Substitutions in a minibinder against a molybdopterin synthase subunit

The target was the molybdopterin synthase sulfur carrier subunit from Actinomycetes.

Target sequence: MITVRYFAGAREAAGVTTEQLGGPTTVAALRDSLAGAHPRLTDVLPRCALLVAGARATDDAAEISDGVTVDVLPPFAGG

Starting binder sequence: SVSEELLEEVFGKRPGLFETFAEAYIAKKEEGLPASRTLEVLFDILADDPEFARRLRELIKVILRTPFEVVARAFREGLRILREQQ

This is the structural model for those sequences.
């Protein structure tokens, strides 16, 4: 299982703080799954940074193993 | 030290960034990730403006020489205040 954790505005858009997803997957496939499961993330998620096991994901083809936590950090909208 | 005044100087114009920064730092540290690595990643993601980057870099120096429990207390108090203003 892969744990997805949402922060700040991404948490509001997803409606949950954490969830479990089957793995392994890729960064690209994960983004698609999250947008599909949470329609309000569709406009937000492309601008979010994803941290895979604490490291910023920069390669959409990269594999995400089971047991990994993925953090979703929202866009940098200040007040 | 990590004080309310310092946090206001760094994030006062951008309270949403403080929320992201503080929540992510506490969460990653509670998972056991090293402070320096976590702060480096957060700086890379969040510092999008030269003046903000300069102020955030100064805050990061203070965080790195402050015990996590002290930083966490300051961050949690700041988050509580921010959320009560909404």
């Amino acid at each position: 299982m892969i744990t997805v954790r949402y922060f700040a505005g991404a948490r509001e858009a997803a409606g949950v703080t954490t969830e479990q997803l089957g793995g392994p997957t890729t960064v690209a496939a994960l983004r698609d799954s999250l947008a599909g499961a949470h329609p309000r993330l569709t406009d937000v998620l492309p601008r979010c940074a994803l941290l895979v096991a604490g490291a910023r994901a920069t390669d959409d083809a990269a594999e995400i193993s089971d047991g990994v936590t993925v953090d979703v950090l929202p866009p940098f909208a200040g007040g | 030290s990590v004080s309310e005044e310092l946090l206001e100087e760094v994030f006062g114009k951008r309270p949403g960034l403080f929320e992201t920064f503080a929540e992510a730092y506490i969460a990653k540290k509670e998972e056991g990730l090293p402070a320096s690595r976590t702060l480096e990643v957060l700086f890379d993601i969040l510092a999008d403006d030269p003046e903000f980057a300069r102020r955030l870099r100064e805050l990061i120096k203070v965080i790195l020489r402050t015990p996590f429990e002290v930083v966490a207390r300051a961050f949690r108090e700041g988050l509580r205040i921010l959320r009560e203003q909404q």

All structures and binding changes were computed predictions, and none was measured in the lab.

The first mutant carried Ile45Trp in binder helix 3, where isoleucine rested against target Ala49, Leu51 and Arg56. Predicted binding after this substitution was reduced relative to the starting design, which remained the baseline. The mutant could not be placed reliably on the target, perhaps because tryptophan was too bulky for this site.

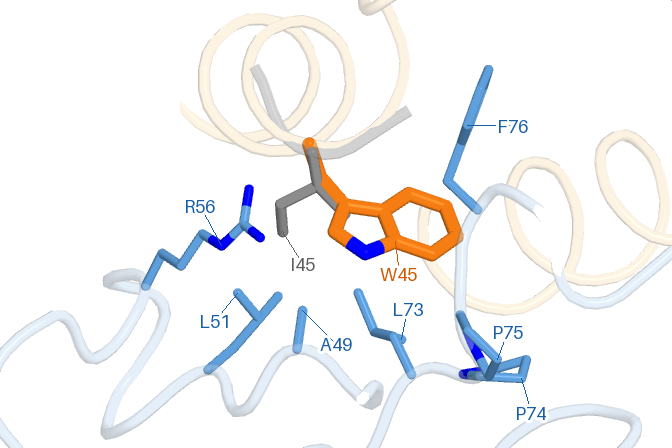
Binder Ile45Trp is shown near target Ala49, Leu51 and Arg56, with the old side chain gray, the new one orange and target residues blue. Dashes in these pictures mark polar contacts in a single prediction; the discussion ignores those that don't recur across predictions.

Thr20Met replaced a helix 2 threonine that lay against target Leu73. According to the prediction, this mutant bound worse than the baseline. No dependable arrangement of the complex emerged, and the longer methionine may not have fitted where a compact side chain had.

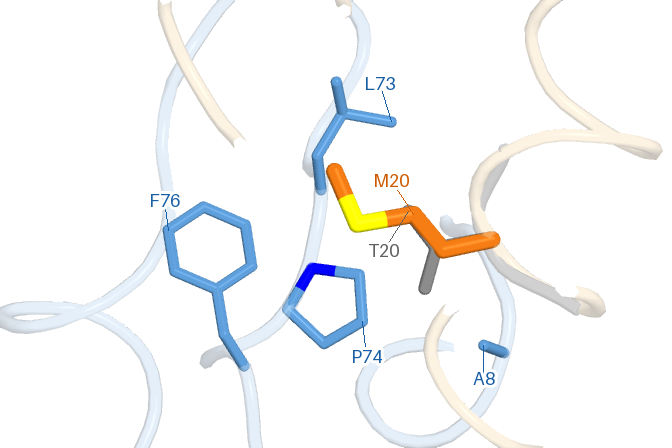
Thr20Met is overlaid on the earlier design's pose beside target Ala8, Leu73, Pro74 and Phe76.

Asp48Ser altered a binder loop residue that only grazed target Phe76. Modelled binding with serine worsened greatly. The binder's position became uncertain, an effect that so slight an original contact did not explain.

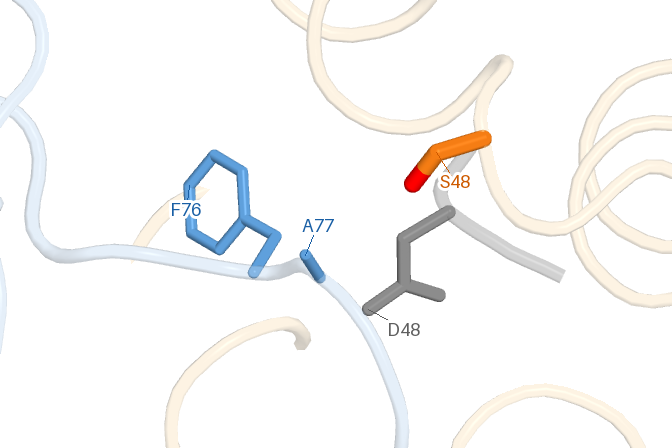
Asp48Ser is shown with target Phe76 and Ala77.

Glu23Met changed a helix 2 glutamate that touched target Phe7, hydrogen-bonded to the backbone of Ala8 and formed a salt bridge with Arg11. Binding was predicted to fall, and no reliable complex was obtained. Methionine can pack against a ring but lacks a carboxylate, so losing the polar interactions was a plausible cause.

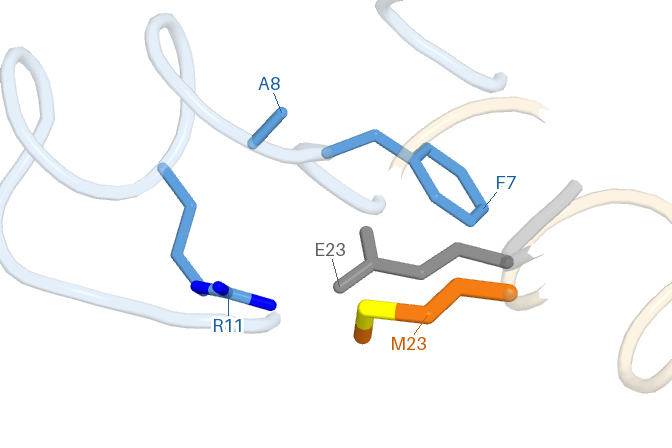
Glu23Met is shown with target Phe7, Ala8 and Arg11.

Pro15Gln+Leu42Tyr changed a helix 2 proline with no consistent target contact and a helix 3 leucine that brushed target Leu73. The prediction had this mutant binding worse than the baseline. Its placement was unresolved, and neither substitution could be blamed individually.

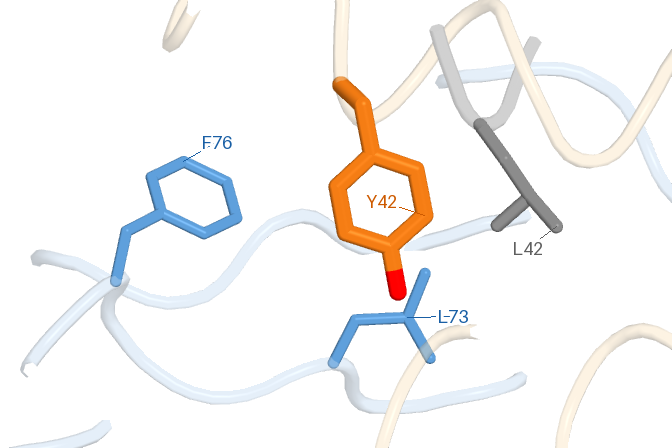
Leu42Tyr is overlaid on the earlier design's pose beside target Leu73 and Phe76.

Leu46Tyr replaced a helix 3 leucine that just reached target Phe76. Predicted binding with tyrosine improved, and this mutant became the baseline. Binder Tyr46 packed against target Phe76 and hydrogen-bonded to the backbone of Pro74, while binder Ile45 lost contact with target Leu51. In this background, the contacts offered by a ring and a hydroxyl may have outweighed that loss.

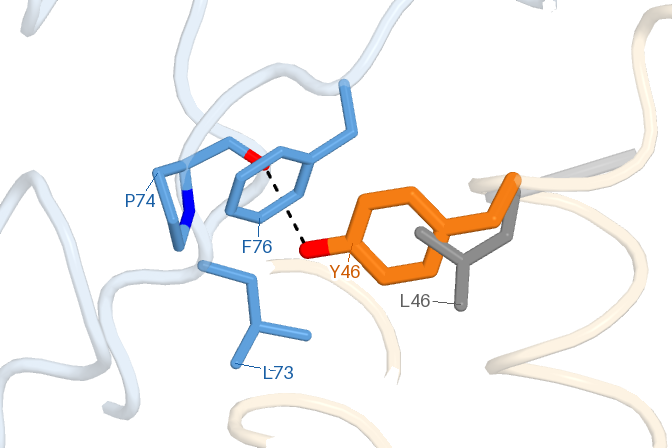
Leu46Tyr is shown with target Leu73, Pro74 and Phe76.

Next came Lys28Leu+Leu33Arg. Binder Lys28, in helix 2, formed a salt bridge with target Asp71 but sat near the similarly charged Arg5, while binder loop residue Leu33 grazed target Gly54. Computed binding improved, and both substitutions joined the baseline.

Binder Leu28 made only glancing contacts, whereas Arg33 lay against target Ala53 and hydrogen-bonded to its backbone. Binder Thr20 and Ala27 also gained packing with target Pro74 and Phe7, respectively. Either relief of charge repulsion or the new loop contact could have helped, but the two were not separated.

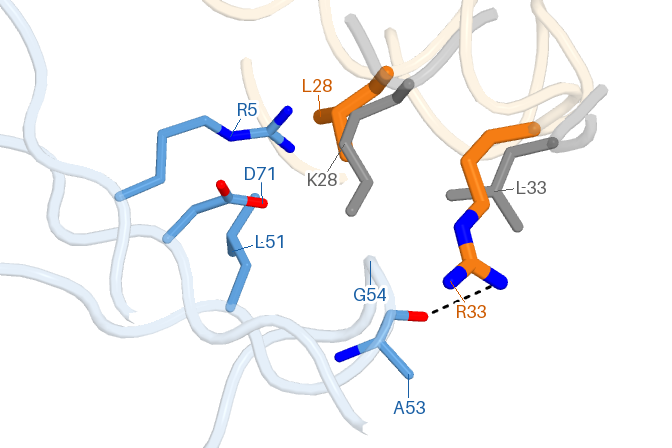
Lys28Leu+Leu33Arg is shown with target Arg5, Leu51, Ala53, Gly54 and Asp71.

Glu31Asp shortened the helix 2 side chain that formed a salt bridge with target Arg5. This mutant was predicted to bind better than the baseline and was carried forward. Aspartate kept the bridge, although it lay near the negative target Asp71, and binder Asp44 lost its bridge to target Arg56. A shorter acid may have held the charge pair with less loss of flexibility, but the contacts alone did not explain the gain.

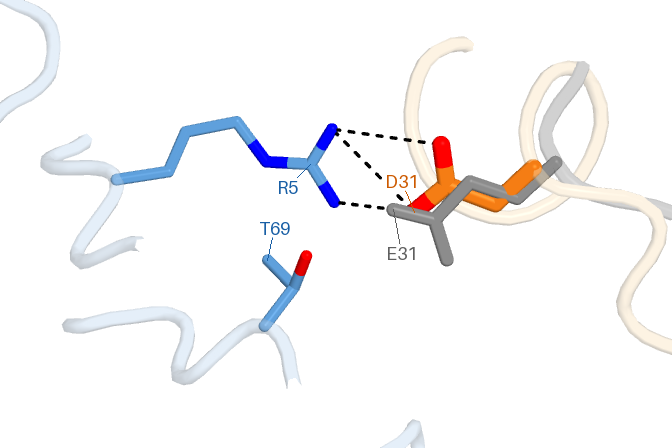
Glu31Asp is shown with target Arg5 and Thr69.

Ala24Trp enlarged a helix 2 residue that sat against target Phe7. Modelled binding with tryptophan worsened sharply. The new ring touched target Phe7, Leu51, Asp71 and Leu73 and hydrogen-bonded to Asp71. More contacts need not mean a better fit, and the bulk probably disturbed how the helix sat against the target's strands.

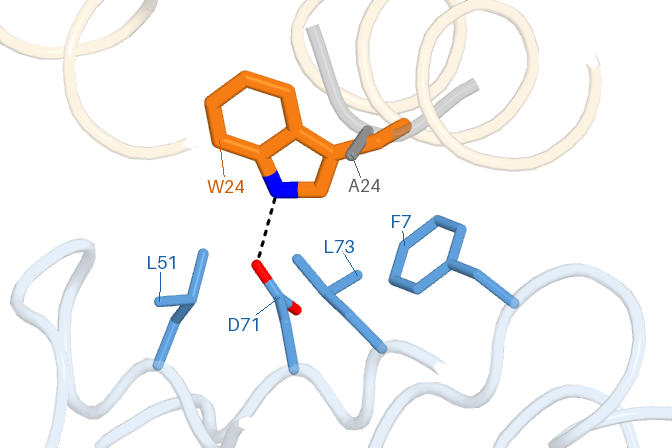
Ala24Trp is shown with target Phe7, Leu51, Asp71 and Leu73.

Glu23Asn+Val41Trp changed the glutamate that engaged target Phe7 and Arg11, along with a helix 3 valine resting on target Leu51. Predicted binding was greatly reduced, and the binder had no well-defined position. The lost charge, crowding by tryptophan or both could have been responsible.

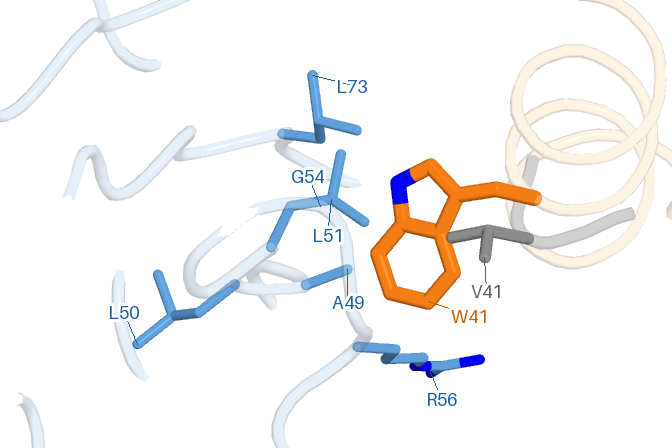
Val41Trp is shown with target Ala49, Leu51, Arg56 and Leu73.

Glu23Trp changed only that glutamate, the partner of target Phe7 and Arg11. According to the prediction, the mutant bound worse than the baseline. Tryptophan still touched Phe7, but the salt bridge disappeared, as did the packing of binder Glu19, Thr20 and Tyr46 against target Ala8, Pro74 and Leu73, respectively. Together with Glu23Met, this suggested that nonpolar contact could not replace the acid.

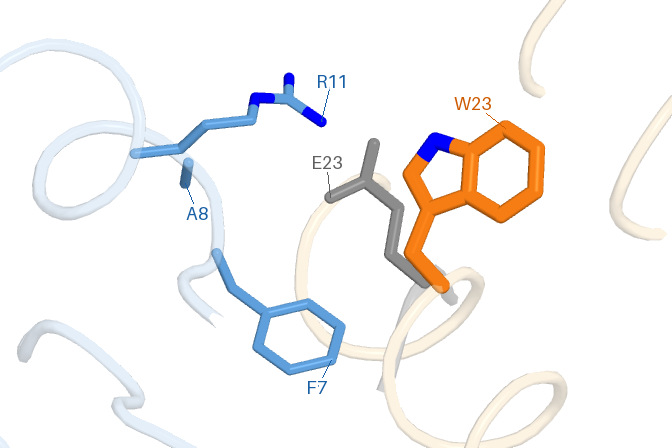
Glu23Trp is shown with target Phe7, Ala8 and Arg11.

Phe75Leu altered a residue in binder helix 5 that had no persistent contact with the target. Predicted binding held, and the baseline was kept. Leucine likewise made no lasting contact, as expected for a position outside the interface.

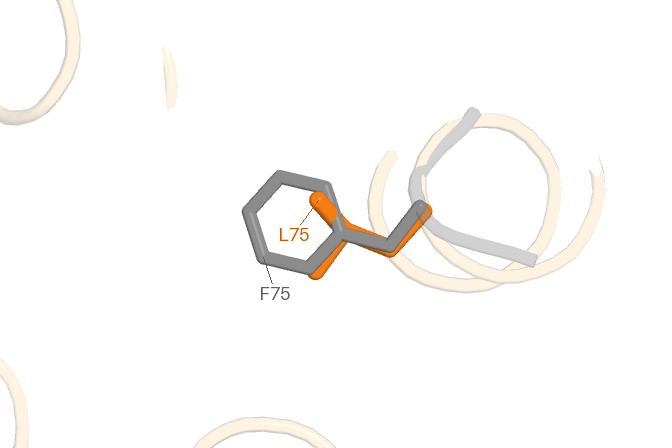
Binder Phe75Leu is shown with no target residue close enough to be drawn.

Tyr46Leu restored the original leucine, removing a tyrosine that by now lay against target Leu73 and still hydrogen-bonded to Pro74. Computed binding was essentially unchanged, so tyrosine stayed in the baseline. Leucine packed against target Phe76 instead. Tyrosine's earlier advantage apparently depended on context and may have mattered less once positions 28, 31 and 33 had changed.

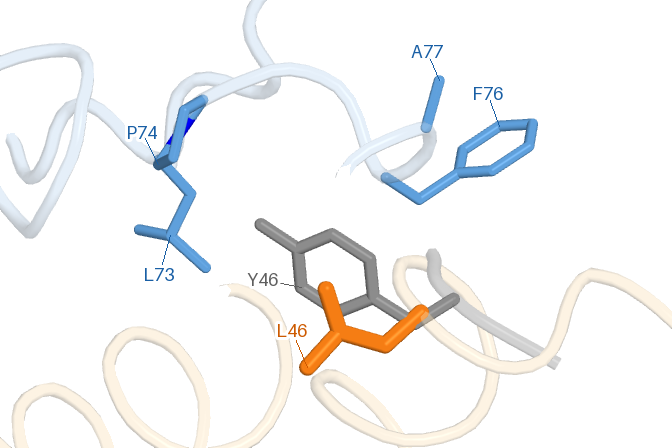
Tyr46Leu is shown with target Leu73, Pro74, Phe76 and Ala77.

Tyr46Met put a flexible side chain in place of the same ring beside target Leu73 and Pro74. The mutant was predicted to bind about as well as the baseline and was not adopted. Methionine also settled against target Phe76, suggesting that hydrophobic packing there could compensate for the missing hydrogen bond.

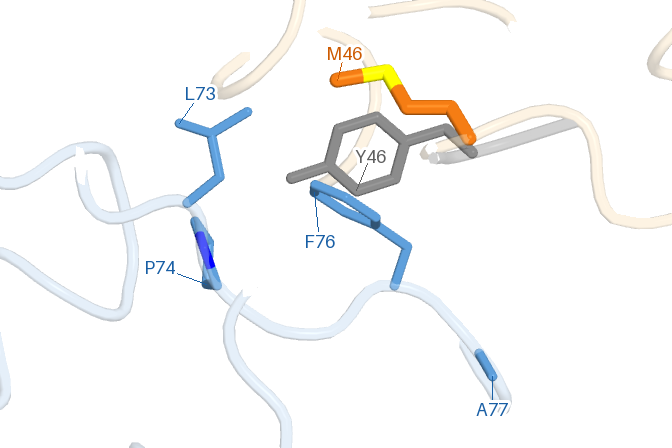
Tyr46Met is shown with target Leu73, Pro74, Phe76 and Ala77.

Asp31Tyr replaced the acid that paired with target Arg5 near Asp71. Modelled binding with tyrosine worsened greatly. The ring lay against target Thr69, the bridge to Arg5 was gone, and binder Tyr46 lost contact with target Leu73. Binder Arg33 gained contact with target Gly54, and binder Asp44 regained its bridge to target Arg56, but these apparently could not make up for the charge pair at position 31.

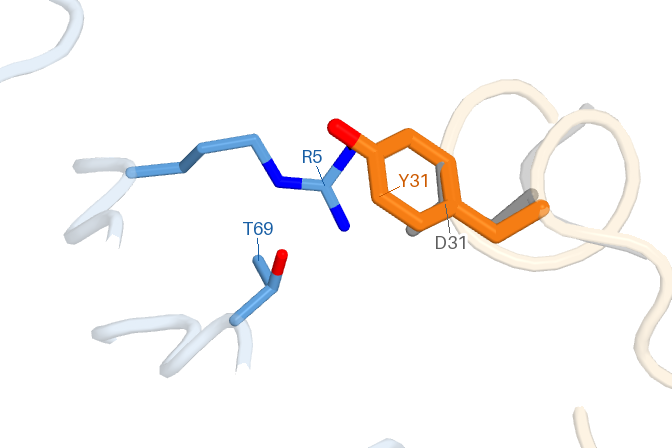
Asp31Tyr is shown with target Arg5 and Thr69.

Asp48Met changed the loop aspartate, which in this baseline skimmed target Ala77 and Gly78. Predicted binding was about the same, and the baseline stood. Methionine found no regular partner on the target, although binder Asp44 again paired with target Arg56. The charge at position 48 thus seemed dispensable in this background.

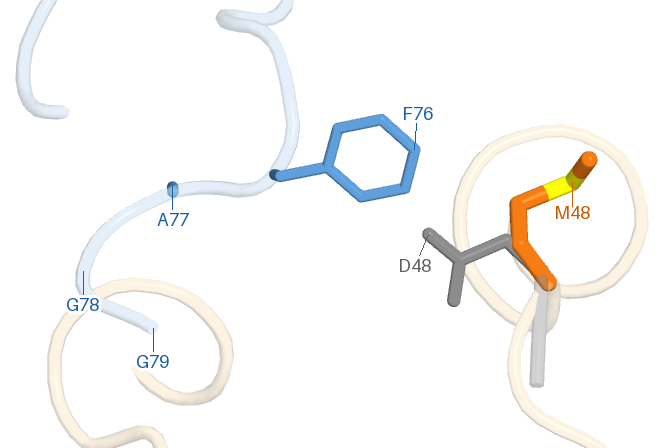
Asp48Met is shown with target Phe76, Ala77, Gly78 and Gly79.

Ala27Gly removed a helix 2 methyl group that rested on target Phe7. The prediction had this mutant binding worse than the baseline. Glycine merely brushed target Arg5, and binder Tyr46 lost contact with target Leu73, though the bridge from binder Asp44 to target Arg56 returned. Lost packing and glycine's low helix propensity were both plausible causes.

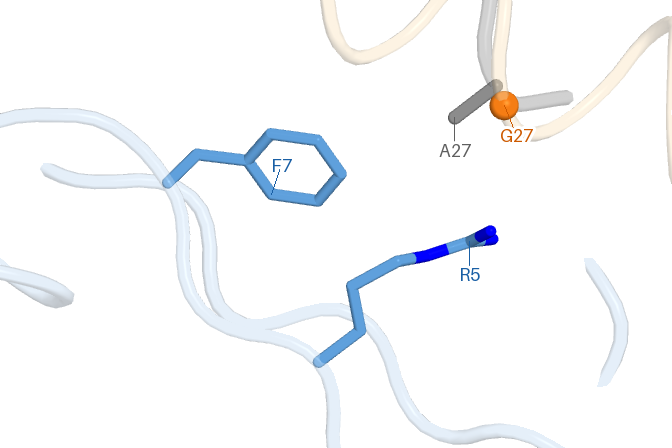
Ala27Gly is shown with target Arg5 and Phe7.

Asp48Leu placed a branched hydrophobic residue where aspartate lightly touched target Ala77 and Gly78. Computed binding held, leaving the baseline in place. Leucine made no sustained target contact, while binder Arg14 gained packing against target Phe76. Like methionine, it appeared to be tolerated at the edge of the interface, which left the earlier serine result unexplained.

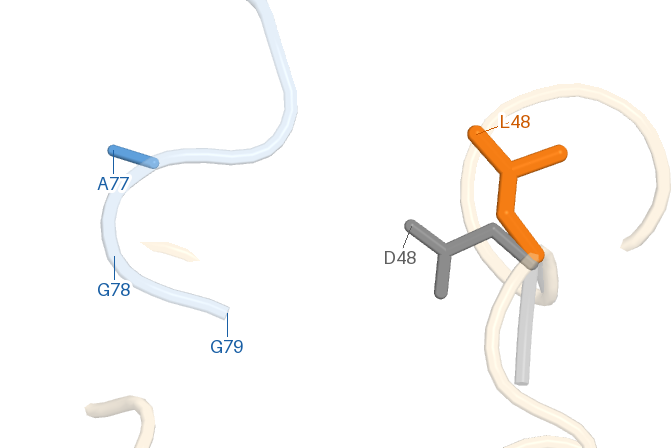
Asp48Leu is shown with target Ala77, Gly78 and Gly79.

Leu17Val+Ala24Gly shrank two helix 2 residues, a leucine that now lacked consistent target contact and the alanine against target Phe7. Binding was predicted to be reduced. Valine reached target Phe76, while glycine scarcely touched Phe7. The resemblance to Ala27Gly suggested a cost from losing the methyl group, but neither substitution was tested alone.

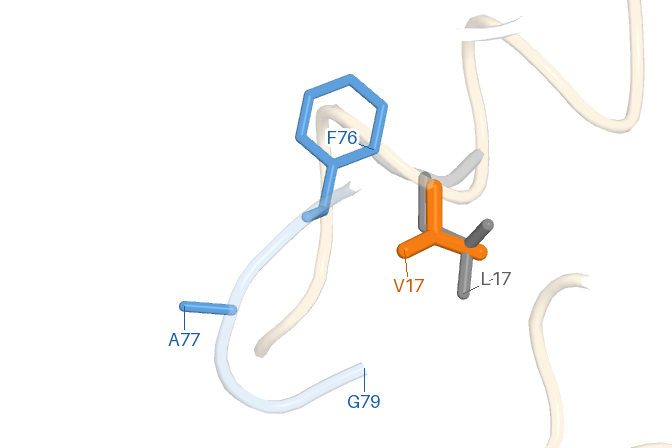
Leu17Val is shown with target Phe76, Ala77 and Gly79.

The best design overall carried Lys28Leu+Glu31Asp+Leu33Arg+Leu46Tyr. It was predicted to bind far better than the starting design, and its interface was modelled with confidence.

Final binder sequence: SVSEELLEEVFGKRPGLFETFAEAYIALKEDGRPASRTLEVLFDIYADDPEFARRLRELIKVILRTPFEVVARAFREGLRILREQQ

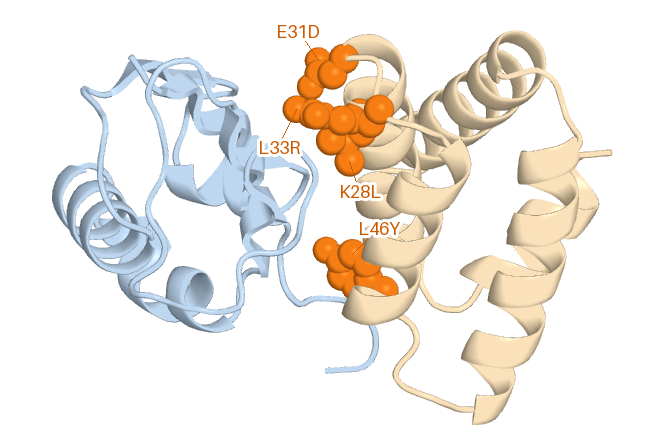
The whole final complex is shown with the target pale blue, the binder pale orange and the side chains that differ from the start as orange spheres.

The predictions favored a binder whose helix 2 presented acids to the target's arginines and small residues to the nearby hydrophobic surface. Binder Glu19 and Glu23 paired with target Arg11, and position 31 paired with target Arg5, preferably through aspartate. Binder Ala24 and Ala27 fitted against target Phe7, and the compact binder Thr20 met target Leu73 and Pro74. Binder Leu28 and Arg33 were favored as a pair, with the arginine reaching the backbone of target Ala53.

On helix 3, the predictions favored moderate hydrophobic side chains, with Val41 against target Leu51 and Ile45 against target Ala49 and Arg56. In the final background, binder position 46 accepted tyrosine, leucine or methionine along the target stretch from Leu73 to Phe76. The changes to avoid in the binder were removal of the acid at 23 or 31, added bulk at 20, 24 or 45, glycine at 27 and, at least in the starting background, serine at 48. Tryptophan at 41 and glycine at 24 were also suspect, although each was tried only alongside another substitution.